# Mutating a minibinder against the helical face of TrbM

The binder covered a largely helical surface of TrbM from Halomonadaceae, where acidic side chains surrounded patches of leucine, methionine and tyrosine.

Target sequence: MRFFILIAGLFAAPFAMGQDLPRYDPEAYCQADTDSNSLYNLCIDDEQHYYDALRQRWSDVPADIKRYCIDDNQAGTGRPSYSMLELCISDEVDAAENESSFSFD

Starting 80-residue binder: ERVYVRIVIYLTDDGKYLIRIFVNGELVYSVEVESLTDEEVKELVANVADELESQGYSVERVYGRERLKRILIYIRAESQ

The binder's strands met target Asp33 and Leu39 in one region, Asp46 through Tyr50 in another, and Met84 through Glu92 in a third. All structures and binding outcomes here were computed, and none was measured. Each mutant was compared with the reference, the best design up to that point.

## V8K/R65G

The predicted effect of V8K/R65G was stronger binding. On strand 1, Lys8 formed a salt bridge with target Asp33, which valine had only grazed, while binder Arg6 lost its own. Gly65 gave up arginine's packing against target Tyr50 and Leu87. The new charge pair plausibly helped, though neither mutation was isolated. This became the reference.

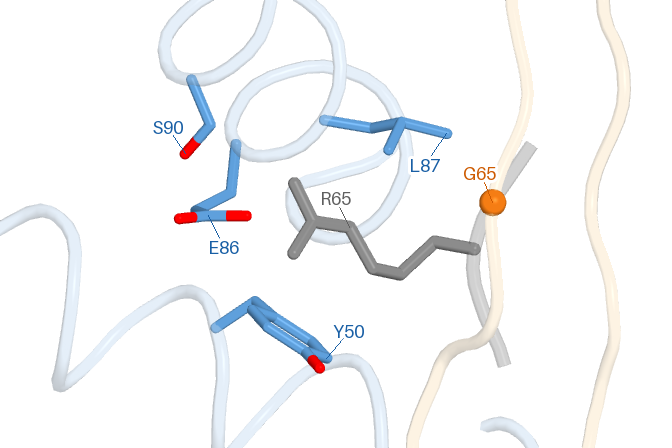
R65G near target Tyr50, Glu86 and Leu87, with the old side chain gray, the new one orange and target residues blue. Dashes in these pictures mark polar contacts in a single prediction; the description keeps to bonds found in a majority of the models.

## Y10R/R20N/Y63K/R67M

Y10R/R20N/Y63K/R67M was expected to weaken the complex greatly. Binder Tyr10 and Arg20 had hydrogen-bonded to target Asp33, Tyr63 had covered Leu87 and Cys88, and Arg67 had paired with Glu86. The mutant could not be placed reliably, so no single loss could be blamed.

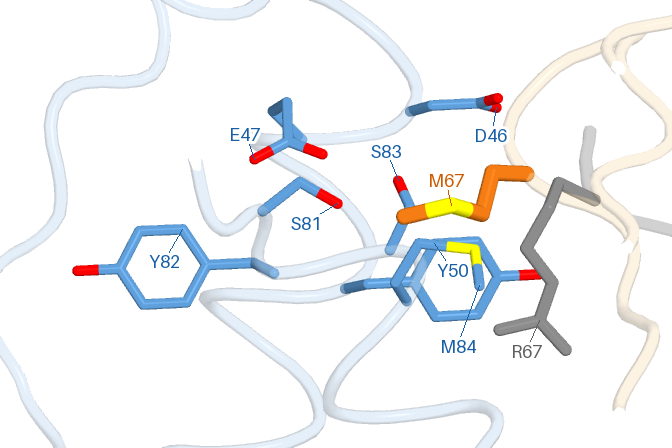
R67M laid onto the earlier design's pose, near target Asp46, Tyr50 and Ser83.

## R67Y

Carrying R67Y, the binder was predicted to bind more weakly than the reference. On strand 4, arginine had reached target Glu86 and the Ser83 backbone. Tyrosine lay against Asp46 and His49 instead, and binder Leu68 lost its backbone hydrogen bond to target Asp46. The ring apparently did not repay those polar contacts.

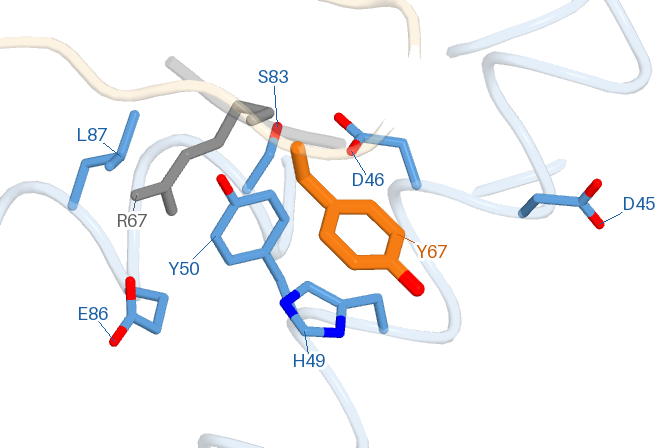
R67Y among target Asp46, His49, Ser83 and Glu86.

## K8R/R67Y

K8R/R67Y was modelled as a looser binder than the reference. Arg8 kept the charge that had paired with target Asp33, but no dependable pose emerged. Since R67Y was unfavorable alone, this showed only that Arg8 did not rescue it.

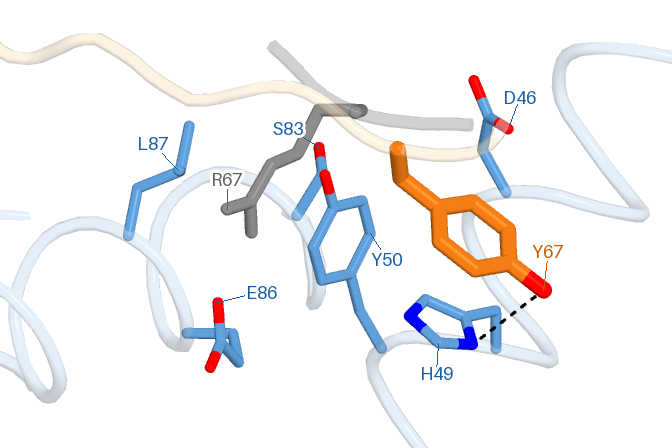
R67Y near target His49, Tyr50 and Glu86.

## K8L/L18E

Compared with the reference, K8L/L18E was predicted to reduce affinity sharply. Leu8 could not form lysine's salt bridge to target Asp33, and Glu18 put a carboxylate on strand 2 where leucine had brushed target Leu39. Either might have hurt on this acidic surface, but the binding mode was unresolved.

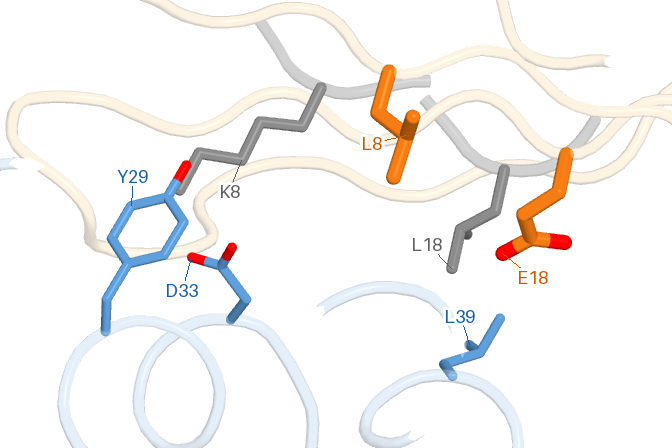
K8L and L18E near target Tyr29, Asp33 and Leu39.

## K8L/R70I

K8L/R70I was a predicted impairment. Leu8 only skimmed target Tyr29 and Asp33. On strand 5, Ile70 rested against target Leu42 and Asp46, replacing arginine's salt bridges to Asp33 and Asp46. Removing both positive charges near Asp33 together may have been the cost.

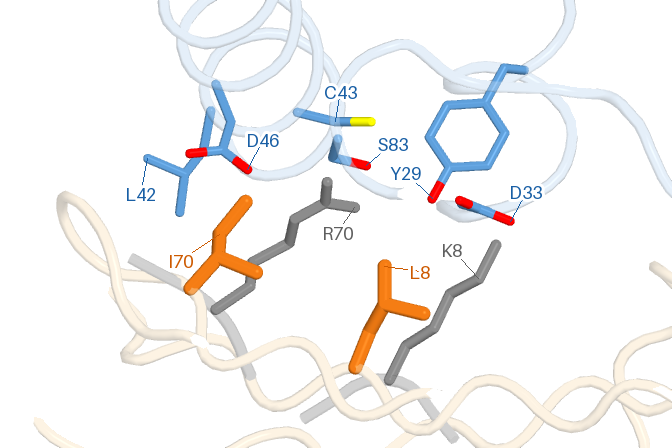
R70I and K8L near target Asp33, Leu42 and Asp46.

## R6K/G65R/L68I/R70M

The computed result of R6K/G65R/L68I/R70M was weaker binding. Binder Arg6 had hydrogen-bonded to the target Asn73 backbone, Leu68 had touched Asp46 and His49, and Arg70 had paired with Asp33 and Asp46. Position 65 regained its original arginine. Without a trustworthy pose, the contacts offered no explanation.

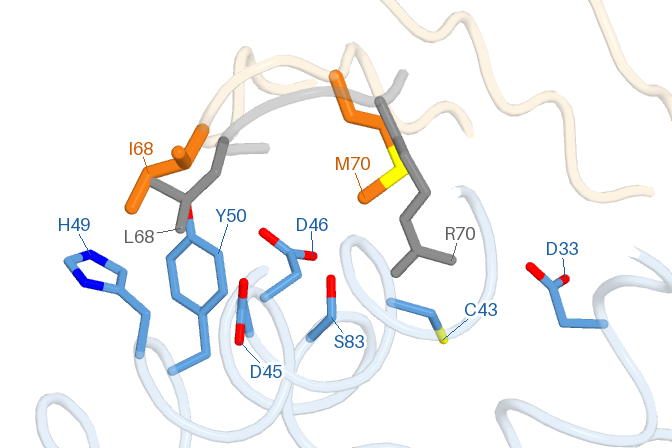
R70M and L68I near target Asp33, Asp46 and His49.

## K8R/R20I/L68D

K8R/R20I/L68D was expected to weaken the complex. Arg8 stayed positive, but Ile20 could not keep arginine's hydrogen bond to the target Asp33 backbone. In the binder's loop, Asp68 risked repelling target Asp46. These remained possibilities, as the placement was uncertain.

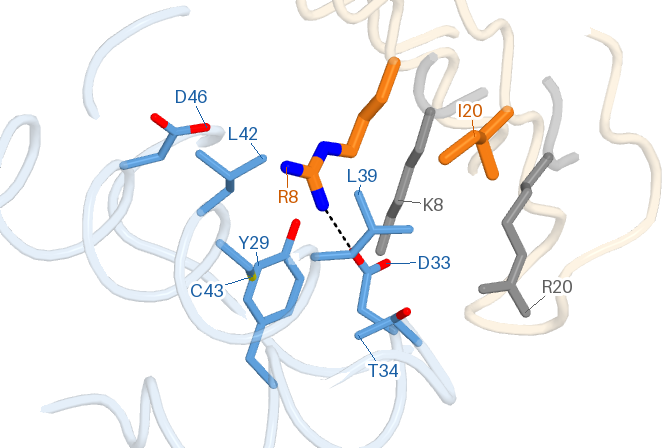
K8R and R20I near target Tyr29, Asp33 and Leu39.

## Y4L

With Y4L alone, the binder was predicted to bind far more weakly. The strand 1 tyrosine had lain against target Ala75 and Gly76, and leucine gave no convincing pose. A broad ring may suit that small-residue surface, although a role in the binder's own fold was also possible.

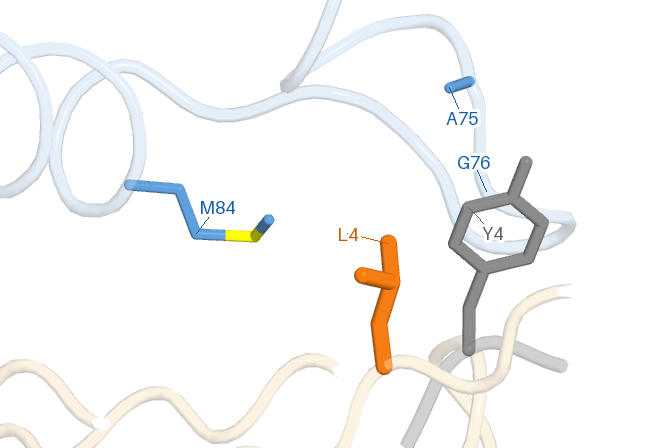
Y4L near target Ala75, Gly76 and Met84.

## R70V

R70V was modelled as a tighter binder than the reference. Valine surrendered the salt bridges to target Asp33 and Asp46 and made only light contact with Asp46. Elsewhere, binder Arg6, Tyr10 and Leu18 gained packing against target Met84, Leu42 and Leu39, respectively. A compact, strand-favoring residue perhaps let the sheet settle better. The earlier isoleucine and methionine had come with other mutations, so they were not clean comparisons. R70V was carried forward.

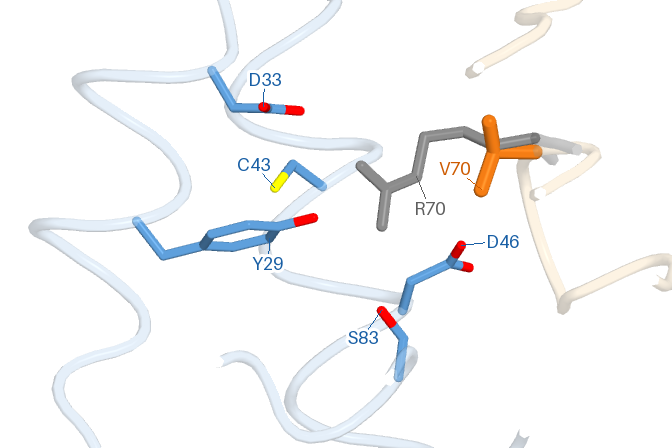
R70V near target Asp33, Cys43 and Asp46.

## R6I/R20N/R67K

Against the new reference, R6I/R20N/R67K was predicted to lower affinity. Ile6 still touched target Met84 but lost the Asp33 salt bridge, and Asn20 traded the Asp35 salt bridge for a hydrogen bond to the Asp33 backbone. Lys67 kept the pairing with target Glu86, making the other two mutations the likelier culprits.

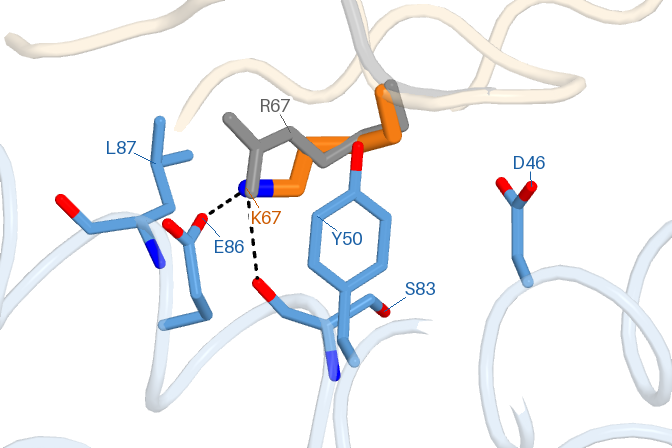
R67K near target Tyr50, Ser83 and Glu86.

## F22R/Y63R/G64Q/R67S

F22R/Y63R/G64Q/R67S was a predicted improvement. Where phenylalanine had simply leaned on target Asp33, Arg22 added a salt bridge and hydrogen bonds to the Ala32 and Asp33 backbone. Arg63 kept tyrosine's packing against target Leu87 and Cys88 while pairing with Asp72 and Asp91. Gln64, like glycine, hardly engaged the target, and Ser67 exchanged the Glu86 salt bridge for a hydrogen bond to Asp46. The arginines suited their acidic surroundings, but credit could not be divided. All four were kept.

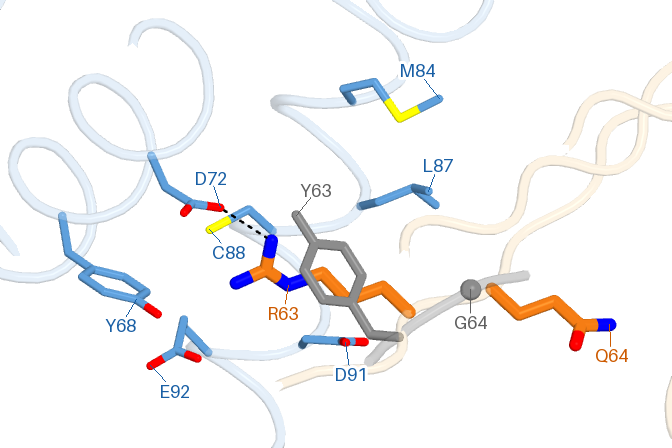
Y63R and G64Q near target Asp72, Leu87, Cys88 and Asp91.

## R20F/R63V/E66A/L72Y

The predicted effect of R20F/R63V/E66A/L72Y was much weaker binding. It removed the arginines paired with target Asp35, Asp72 and Asp91, and enlarged binder Leu72, which had nestled against target Met84 and Leu87. Binder Glu66 had been peripheral. Lost charge and crowding were both plausible, but no reliable pose distinguished them.

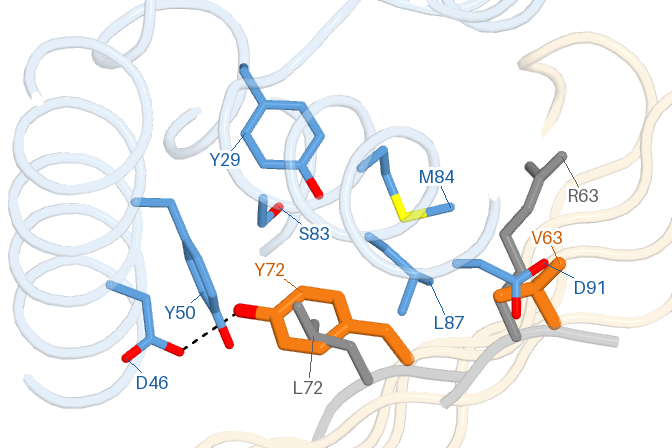
L72Y and R63V near target Met84, Leu87 and Asp91.

## D50E/R61K

D50E/R61K was expected to strengthen the complex. On strand 4, Lys61 formed salt bridges with target Asp91 and Glu92, whereas arginine had by then retained only glancing contacts. Binder position 50, on the helix, made no lasting contact before or after. Lysine was therefore the more obvious contributor, though not tested alone. Both mutations joined the reference.

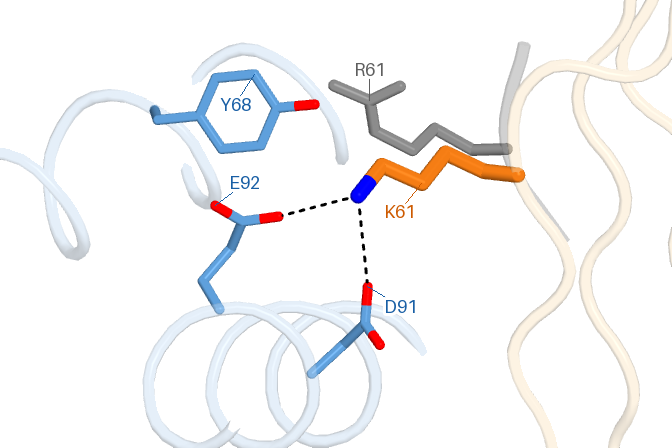
R61K near target Tyr68, Asp91 and Glu92.

## V33R/E66S/L68P

Carrying V33R/E66S/L68P, the binder was predicted to bind more strongly. Pro68 settled against target His49, which leucine no longer steadily touched, and may have stiffened the loop. Ser66 preserved the backbone hydrogen bond to target Tyr50. Binder position 33, on strand 3, stayed out of the interface. The added net positive charge might also have helped. All three were retained.

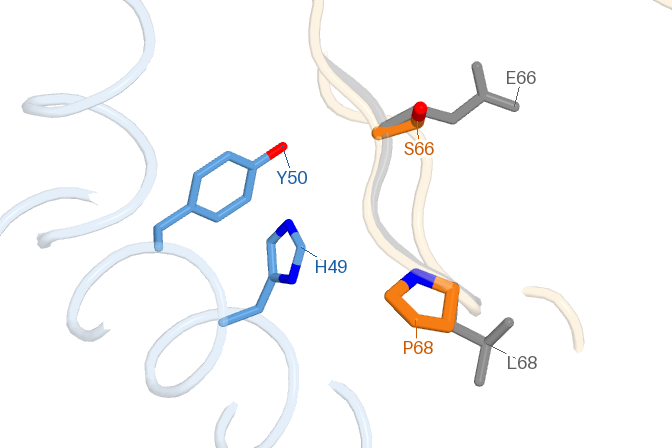
E66S and L68P beside target His49 and Tyr50.

## L11M/R20L

L11M/R20L was expected to loosen binding. Met11, like leucine, only brushed target Leu42. Leu20 lost arginine's salt bridge to target Asp35 and its packing against Leu39. That seemed the likelier cause, and binder Tyr10's new contacts with target Asp33 and Cys43 apparently did not compensate.

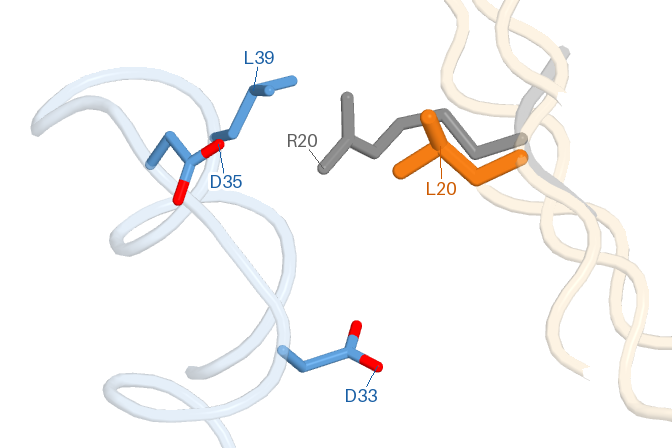
R20L near target Asp33, Asp35 and Leu39.

## R6G/Q64R

Relative to the reference, R6G/Q64R was predicted to reduce affinity. Gly6 abandoned a hydrogen bond to target Tyr29, the Asp33 salt bridge and packing against Met84, and glycine also tends to destabilize strands. Arg64 remained as marginal to target Leu87 as glutamine had been, so position 6 probably mattered more.

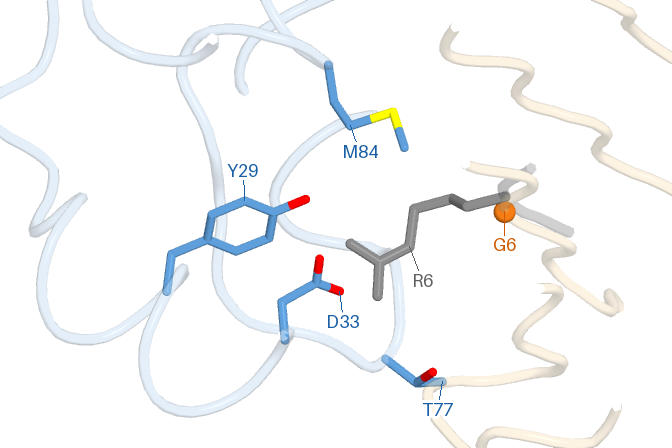
R6G near target Tyr29, Asp33 and Met84.

## The final design and what the target favors

The best design was the reference left by V33R/E66S/L68P. It had a confidently modelled interface and was predicted to bind far better than the start.

Final sequence: ERVYVRIKIYLTDDGKYLIRIRVNGELVYSVERESLTDEEVKELVANVAEELESQGYSVEKVRQGSSPKVILIYIRAESQ

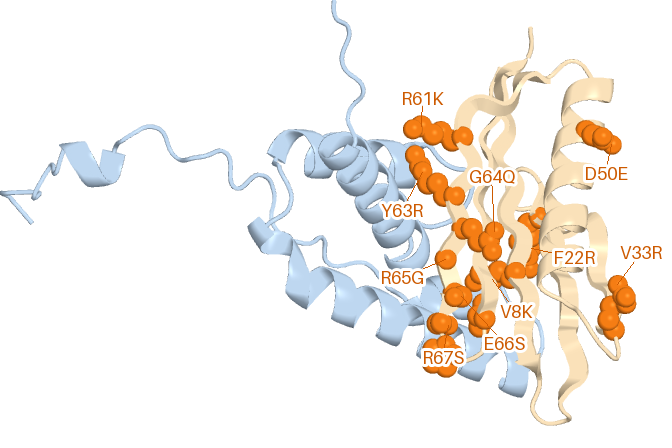
The final complex, with the target pale blue, the binder pale orange and side chains that differ from the start as orange spheres.

The predictions favored long, positive side chains aimed at particular target carboxylates: binder Arg6, Lys8 and Arg22 at Asp33, Arg20 at Asp35, Lys61 at Asp91 and Glu92, Arg63 at Asp72 and Asp91, and Arg76 at Asp72. Between these charge pairs, they favored aromatic and nonpolar packing, with binder Tyr4 over target Gly76, Tyr10 and Leu18 at Leu39, and Leu72 and Tyr74 at Met84. Near target Asp46 and His49, compact residues fared well: binder Ser67, Pro68 and Val70.

The clearest things to avoid were leucine at binder position 4 and tyrosine at 67. Every mutant replacing Arg6, Lys8 or Arg20 also fared worse, as did those adding acids at 18 or 68, though always alongside other mutations. Salt bridges were not uniformly valuable, since replacing Arg70 with valine removed its charge pairs and still improved predicted binding.